# Interface mutations in a nanobody designed against VirK

The starting design is a 117-residue nanobody directed at the VirK protein of Caballeronia glathei. Every structure and every change in binding described here is a prediction, not a measurement.

Target sequence, possibly a single domain: MSCLCAAMPAQAAAQSISGYAQLESALTEGQDISVQVDLGRCTVADTGKPGPQLRGGTRIGTFLIPDNKYVAFTDVHPTLDAQNHPVTEYIRYQITPDGAVTVRTAFRSGSSDTATPRGVYNCAINQGIRLIPVNAR

Starting nanobody: QVQLVESGGGLVQPGGSLRLSCAASRSIANIFAMGWYRQAPGKERESVASHFRGGGTNYADSVKGRFTISRDNAKNTVYLQMNSLKPEDTAVYYCTTKKGLGNPDSWGQGTQVTVSS

Backbone model:
């Protein structure tokens, strides 16, 4: 009998986007989408090994759907590098119709004209990346 | 480089079922994504189904609820179970691998599926 309560995790998928087509429709209909990131459920693109144990979140603000081929958006935020120098981190997300999500990270120091790549991760919708429509009001 | 060989295509009536198989030449356990694409005459290739390392799947809206992708790592084989087939499912179906960014890295030669009365 108590197993019914444990089955409730499957209910959470009713609020999360299940695939690319649903994401594209939600965005073109003007819905706000929250992004939950769990890099530990992704792989490092170079090595195929699991990503670091890092979870985070953002919202899709400005997005592009170039040539109707993929959805792209970027998160930009201040942080510290490994030597505790202040940097700006750029995180670019690209989501393709097959449901794959590429996460590219780079940082730029305040005095630099260029960004230094930091990591590239291969994720998927509902595997390292959850996309949740939110009530904008 | 992974070599991919599809089988199981053919002629089937509307409402029928087919199961496509894709045998890989080496282990698929660590491949980031295995997938099926299709190309109908006069149309561009489109993603039909994807199976990601870790168990995640993705489907085109036109096939959701009718098609199921699975992989058998012990047999190095990817399957596409196609139920409730419609004439618009007629296409050449390609098995693919994707190691990461961009387009698939390897493609099979394809298997024809024809849905007709």
């Amino acid at each position: 009998m108590s197993c019914l309560c444990a089955a409730m995790p499957a209910q959470a998928a009713a609020q999360s986007i299940s695939g690319y087509a649903q994401l594209e429709s939600a965005l073109t209909e003007g819905q706000d989408i929250s992004v939950q990131v769990d890099l530990g459920r992704c792989t490092v693109a170079d090595t195929g090994k699991p990503g670091p144990q890092l979870r985070g979140g953002t919202r899709i603000g400005t997005f592009l759907i170039p040539d109707n081929k993929y959805v792209a958006f970027t998160d930009v935020h201040p942080t510290l590098d490994a030597q505790n120098h202040p940097v700006t981190e750029y995180i670019r997300y690209q989501i393709t119709p097959d449901g794959a999500v590429t996460v590219r990270t780079a940082f730029r120091s305040g005095s630099s004209d260029t960004a230094t790549p930091r990591g590239v991760y291969n994720c998927a919708i509902n595997q390292g990346i959850r996309l949740i429509p939110v009530n904008a009001r | 480089q992974v070599q991919l060989v599809e089988s199981g295509g053919g002629l089937v009536q509307p409402g029928g079922s087919l199961r496509l198989s894709c045998a890989a030449s080496r282990s698929i356990a660590n491949i980031f994504a295995m997938g099926w694409y299709r190309q109908a005459p006069g149309k561009e290739r489109e993603s039909v189904a994807s199976h990601f390392r870790g168990g995640g799947t993705n489907y085109a809206d036109s096939v959701k609820g009718r098609f199921t992708i699975s992989r058998d790592n012990a047999k190095n084989t990817v399957y596409l179970q196609m139920n409730s087939l419609k004439p618009e499912d007629t296409a050449v179906y390609y098995c693919t691998t994707k190691k990461g960014l961009g387009n698939p890295d390897s493609w099979g030669q394809g298997t024809q599926v024809t849905v007709s009365s």

Residues are numbered sequentially along each chain, without an antibody numbering scheme, and all mutations are in the nanobody.

CDR2 lays Phe52 against target Gly99, Ala100 and Ala124, while its Ser50 and Asn58 hydrogen-bond to the backbone of target Asp98. From CDR1, Phe32 rests on target Ala100, Asn122 and Cys123. From CDR3, Lys98 forms a salt bridge with target Asp98. This design is the first lead, and each variant is made from, and compared with, the current lead.

## Arginine in place of Gly55, alanine in place of Asn58, serine in place of Lys99

Gly55 and Lys99 hydrogen-bond through their backbones to target Gln127 and Asn122, respectively. Asn58 bonds to the backbone of target Pro97 and Asp98.

This variant is predicted to bind far worse and is set aside. No reliable complex emerges. Alanine lacks the amide that made Asn58's bonds, but any of the three mutations could be responsible.

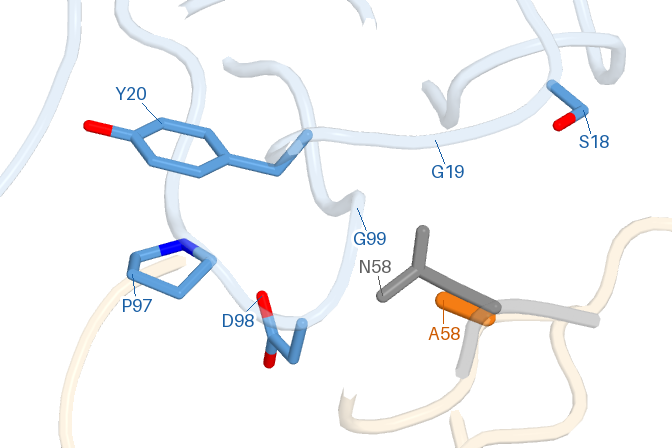
Alanine (orange) in place of Asn58 (gray), with target residues including Pro97, Asp98 and Gly99 in blue. Here and below, any dashes link polar atoms that lie close in one sampled model; some don't hold up in repeat predictions, and the text doesn't count them.

## Valine in place of Gly56

Gly56, in CDR2, makes a backbone hydrogen bond to target Gln127.

Following this mutation, the complex is computed to be more stable, and the variant becomes the current lead. Val56 lies against target Asn126 and Gln127, probably covering surface that glycine leaves open. The gain comes despite weakened CDR3 contacts with target Thr96, Arg104 and Asn122.

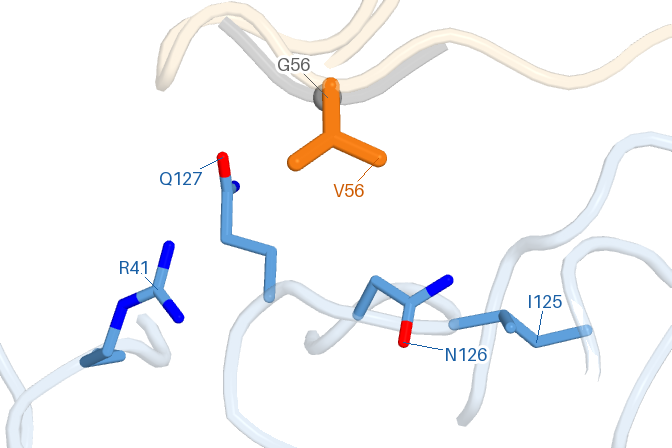
Valine in place of Gly56, with target Ile125, Asn126 and Gln127.

## Asparagine in place of Arg53, histidine in place of Leu101

In the current lead, Arg53 only grazes target Thr43, Gly48 and Gln127. Leu101, in CDR3, rests on target Thr102 and Val120.

The pair gives a better predicted binder, and both mutations are carried forward. Asn53 hydrogen-bonds to target Gln127, while His101 keeps the Thr102 contact. Trading a long, loosely engaged side chain for a short bonded one may help, although neither mutation is tested alone.

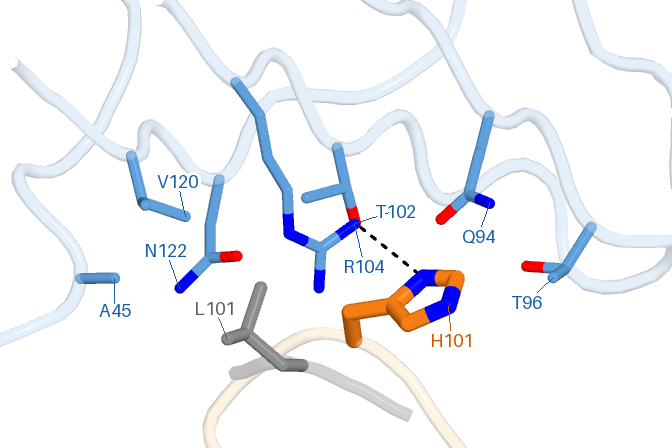
Histidine in place of Leu101, with target Thr102, Arg104, Val120 and Asn122.

## Threonine in place of Gly55

Gly55 now has only marginal contact with target Gln127.

Computed against the current lead, the outcome is negative for binding, and glycine stays. Thr55 adds no real contact. Nanobody Lys98 regains a hydrogen bond to target Thr96, but Val56 comes away from target Asn126. The loop may need a backbone shape that glycine adopts more easily than a branched residue.

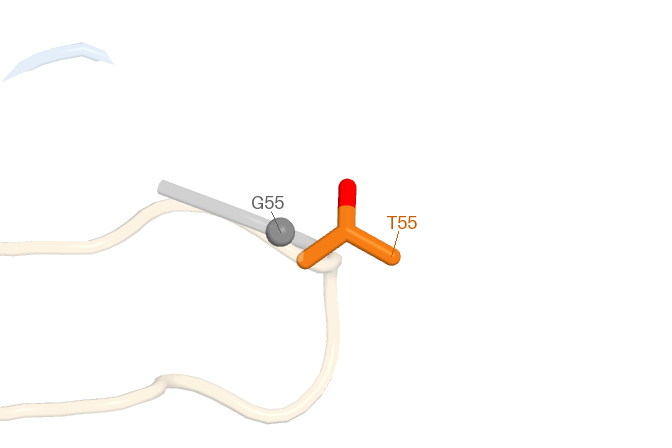
Threonine in place of Gly55, with no target residue near enough to be drawn.

## Proline in place of Gly54, arginine in place of Lys99

Gly54 makes a backbone hydrogen bond to target Gln127, and Lys99 just brushes target Asn122.

For predicted binding, this combination is very harmful and is not kept. Arg99 gains a backbone bond to target Asn122. Pro54 rests on target Gln127 without bonding to it, Asn53 trades its side-chain bond there for a backbone one, and Val56 leaves target Asn126. Proline, rigid and lacking a backbone NH, may distort CDR2, but its effect is not isolated.

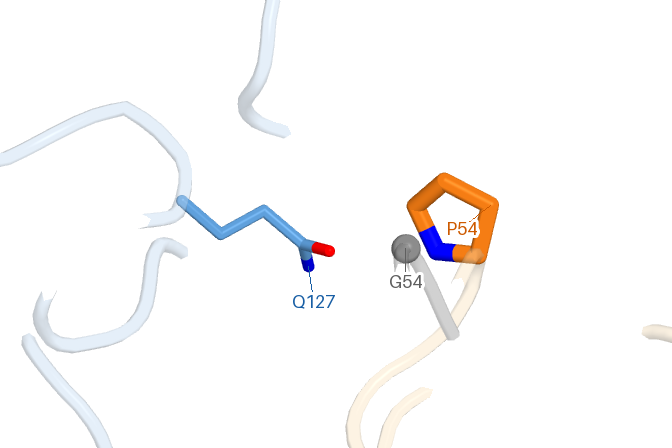
Proline in place of Gly54, with target Gln127.

## Serine in place of Gly54

Gly54 holds target Gln127 through its backbone alone.

According to the model, serine probably leaves affinity about unchanged, so the current lead stands. Ser54 preserves that bond and adds a side-chain hydrogen bond and packing with the same glutamine. Nanobody Phe32 meanwhile loses contact with target Ala100, which may offset the additions.

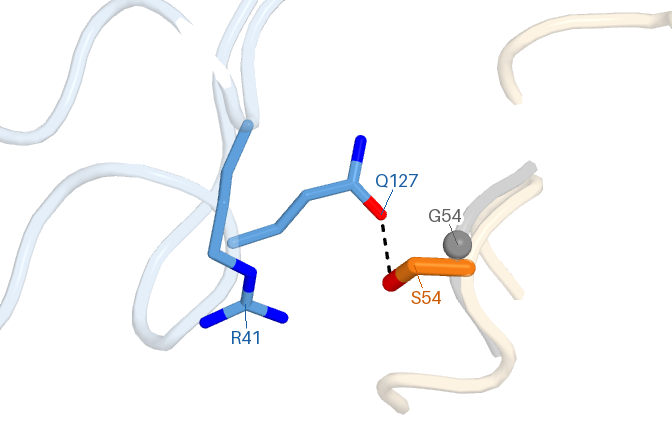
Serine in place of Gly54, with target Arg41 and Gln127.

## Leucine in place of Phe52

Phe52 covers target Gly99, Ala100 and Ala124.

The leucine variant is predicted to bind far worse and is dropped. The model cannot place it on the target with confidence. Glycine and alanine present a shallow surface, which a flat ring probably covers better than a smaller, branched side chain.

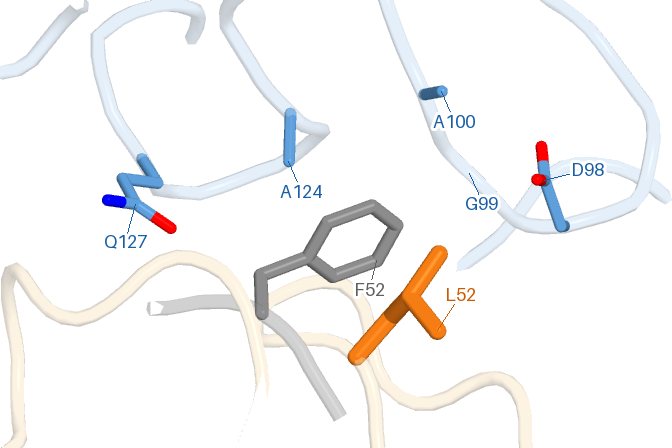
Leucine in place of Phe52, with target Gly99, Ala100 and Ala124.

## Isoleucine in place of both Phe32 and Gly100

Phe32 contacts target Ala100, Asn122 and Cys123, whereas Gly100, in CDR3, only skims target Asn122.

After these mutations, the modelled complex is much less stable, and neither is retained. Ile32 keeps only the Asn122 contact, and Ile100 sits loosely near target Ala45, Gly48 and Asn122. The likely cost is lost ring packing with little in return, though the two effects cannot be separated.

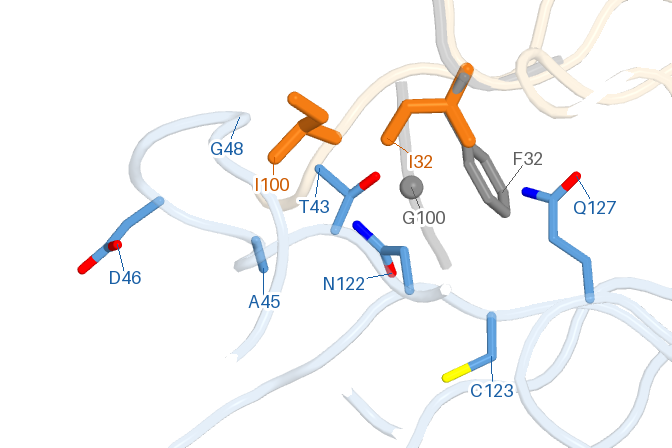
Isoleucine in place of Phe32 and Gly100, with target Ala45, Gly48, Asn122 and Cys123.

## Serine in place of His101

His101 lies against target Thr102.

Serine brings essentially no change in predicted binding, and histidine remains. Ser101 still touches target Thr102, hydrogen-bonds to it, and makes a backbone bond to target Asn122. These polar contacts may compensate for the smaller side chain.

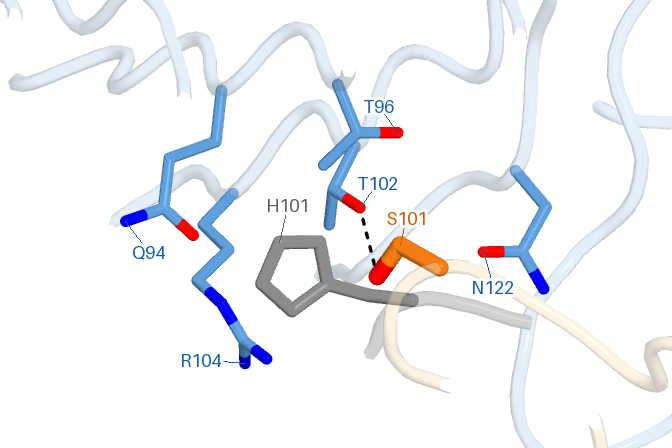
Serine in place of His101, with target Thr102, Arg104 and Asn122.

## Tyrosine in place of Phe32, leucine in place of Phe52, tryptophan in place of His101

The two phenylalanines share target Ala100 and extend to Cys123 and Ala124, while His101 meets target Thr102.

Relative to the current lead, the computed outcome is strongly negative, and the variant is discarded. Its placement is uncertain. Leu52 alone has the same effect, so little can be learned about the tyrosine or tryptophan.

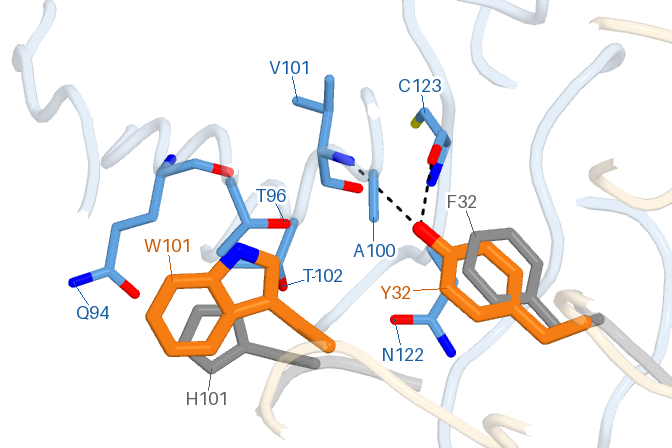
Tryptophan in place of His101 and tyrosine in place of Phe32, with target Ala100, Thr102 and Asn122.

## Glutamine in place of Gly54, alanine in place of Val56, aspartate in place of Gly100

Gly54 bonds to target Gln127, Val56 rests on target Asn126 and Gln127, and Gly100 scarcely reaches target Asn122.

For binding, the set is predicted to be beneficial, and this variant becomes the current lead. Gln54 keeps the backbone bond, packs against target Arg41 and Gln127, and hydrogen-bonds to the Arg41 backbone. Asp100 contacts target Ala45 and bonds to Asn122 and the backbone of Asp46. Together these additions plausibly outweigh the looser contact of Ala56 and the like charges of Asp100 and target Asp46, but no single mutation can be credited.

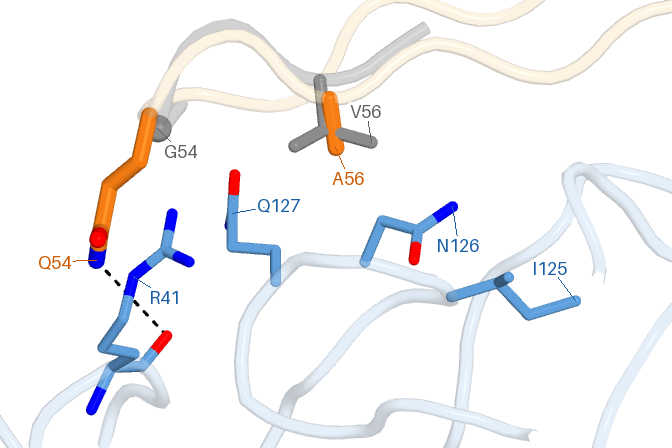
Alanine in place of Val56 and glutamine in place of Gly54, with target Arg41, Asn126 and Gln127.

## Histidine in place of Phe32, proline in place of Ser50, leucine in place of Thr57

Phe32 sits on target Ala100, Asn122 and Cys123. Ser50 bonds to the backbone of target Asp98, and Thr57 lightly touches target Ser18.

The model indicates that these mutations probably lower affinity sharply, and none is kept. No dependable binding mode is found. Proline removes the bonding hydroxyl and histidine makes a packing ring more polar; either might contribute.

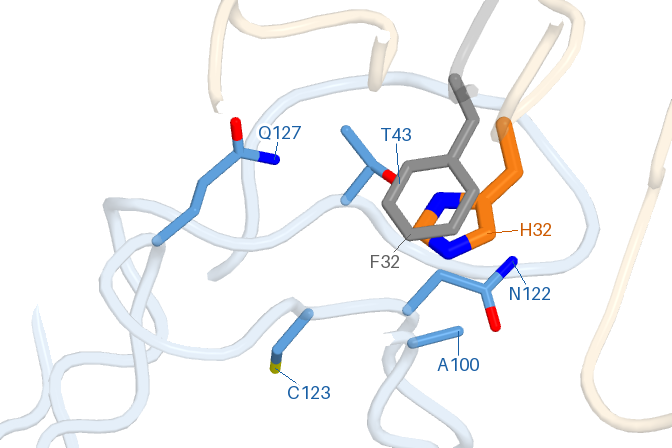
Histidine in place of Phe32, with target Ala100, Asn122 and Cys123.

## Tyrosine in place of Phe32, alanine in place of Phe52, alanine in place of Asp100

Both phenylalanines pack around target Ala100, and Asp100 links CDR3 to target Ala45, Asp46 and Asn122.

This variant is expected to bind far worse and is not pursued. Its position on the target is unresolved. Losing the Phe52 ring may be sufficient, as with leucine, although the Asp100 carboxylate also goes.

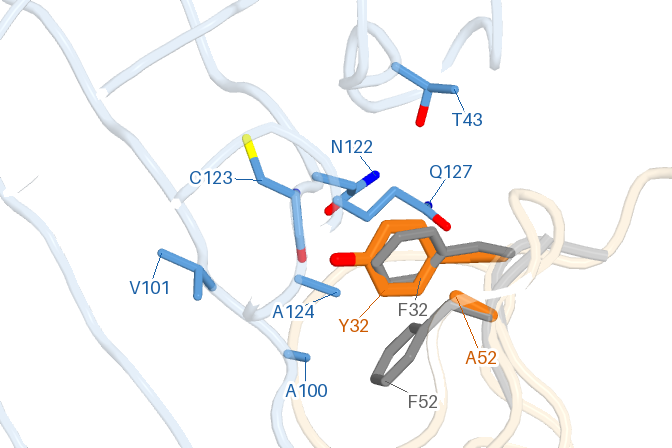
Tyrosine in place of Phe32 and alanine in place of Phe52, laid onto the earlier design's pose, with target Ala100, Cys123 and Ala124.

## Leucine in place of Phe52, isoleucine in place of Gln54

Phe52 spans target Gly99, Ala100 and Ala124, while Gln54 bridges target Arg41 and Gln127.

With both mutations, the predicted complex is much less stable, and the current lead is unchanged. No trustworthy arrangement results. This matches Leu52 alone, leaving the effect of isoleucine unknown.

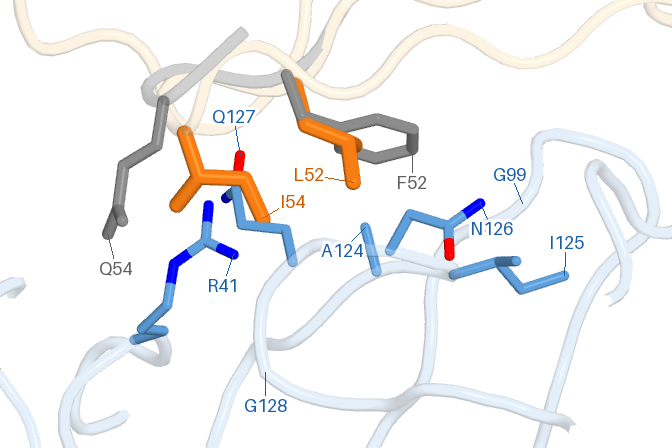
Isoleucine in place of Gln54 and leucine in place of Phe52, laid onto the earlier design's pose, with target Arg41, Ala124 and Gln127.

## Tryptophan in place of Phe52

The Phe52 ring lies over target Gly99, Ala100 and Ala124.

Tryptophan yields a far worse predicted binder and is not adopted. Trp52 keeps these contacts and reaches target Asp98, and Ala56 settles against target Asn126 and Gln127. However, Ser50 stops packing on target Asp98, and Asp100 loses target Ala45 and its bond to the Asp46 backbone. The larger ring may shift the nanobody, though the contacts only partly explain so large a decline.

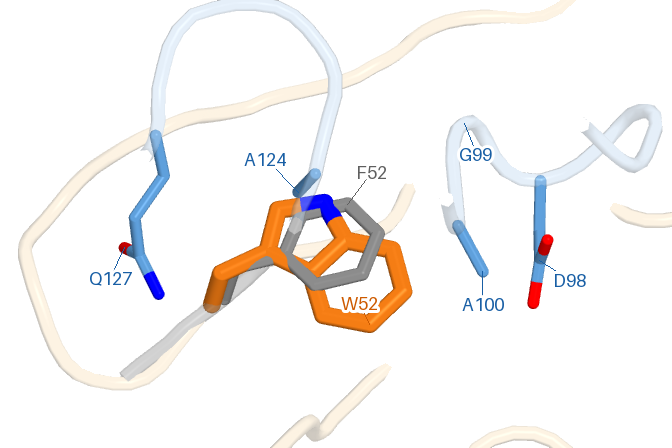
Tryptophan in place of Phe52, with target Asp98, Gly99, Ala100 and Ala124.

## Isoleucine in place of Phe52

Phe52 supplies aromatic packing around target Ala100 and Ala124.

The computed result against the current lead is strongly negative, so phenylalanine stays. The variant has no convincing docked position. As with leucine, hydrophobicity without the ring's shape appears insufficient.

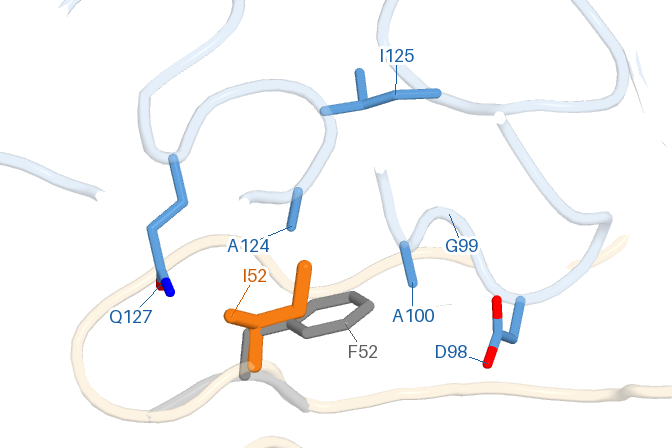
Isoleucine in place of Phe52, laid onto the earlier design's pose, with target Gly99, Ala100 and Ala124.

## Serine in place of Phe52

Phe52 shields the small side chains of target Ala100 and Ala124, along with Gly99.

Serine is predicted to be very harmful to binding and is rejected. The model settles on no clear complex. A short polar side chain probably leaves this largely nonpolar patch uncovered.

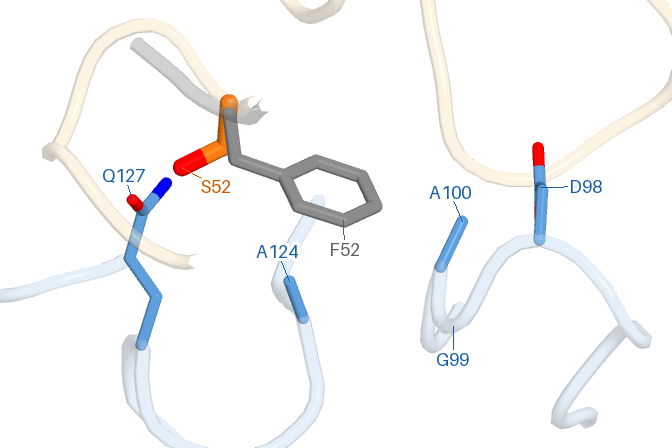
Serine in place of Phe52, laid onto the earlier design's pose, with target Gly99, Ala100 and Ala124.

## Serine in place of Gln54, aspartate in place of Gly55, valine in place of Asn58

Gln54 engages target Arg41 and Gln127, and Gly55 grazes the latter. Asn58 now bonds to the backbone of target Tyr20 and Pro97 and packs on Asp98 and Gly99.

By the model's estimate, this set probably reduces affinity greatly, and it is not carried forward. Ser54 still bonds to target Arg41 and Gln127, while Asp55 gains nothing. Val58 preserves the packing but loses the hydrogen bonds. That loss and the removal of Gly55 are both plausible causes.

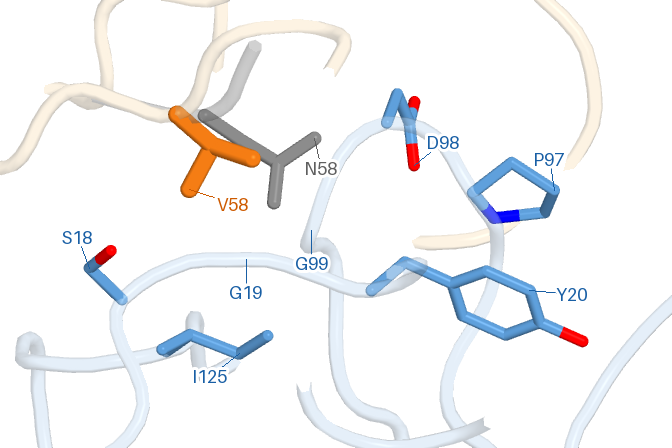
Valine in place of Asn58, with target Tyr20, Pro97, Asp98 and Gly99.

## The final design and what the predictions favor

The best design carries Asn53, Gln54, Ala56, Asp100 and His101. It is predicted to bind far better than the start, with a confidently modelled interface.

Final nanobody: QVQLVESGGGLVQPGGSLRLSCAASRSIANIFAMGWYRQAPGKERESVASHFNQGATNYADSVKGRFTISRDNAKNTVYLQMNSLKPEDTAVYYCTTKKDHGNPDSWGQGTQVTVSS

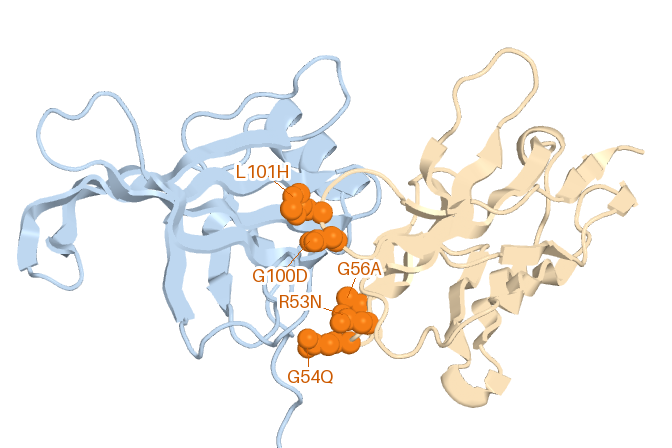
The final complex, with the target pale blue, the nanobody pale orange and side chains that differ from the start as orange spheres.

The predictions most clearly favor phenylalanine at nanobody position 52, over target Gly99, Ala100 and Ala124. Smaller side chains and the larger tryptophan all fare far worse. Phe32 adjoins this patch and is worth keeping, although its replacements appear only in combinations.

Around these rings, the favored side chains are mostly polar. Ser50, Asn58 and Lys98 hold the target around Asp98 through hydrogen bonds and a salt bridge. Asn53 and Gln54 engage target Gln127, with Gln54 also reaching Arg41, and Asp100 bonds to target Asn122 and the Asp46 backbone. At position 101, histidine and serine serve about equally against target Thr102. At position 56, valine is favored over glycine, and alanine is compatible with the best design.

The predictions argue against replacing Phe52 or Gly55 and, less certainly, against putting proline in CDR2 or removing the amide of Asn58.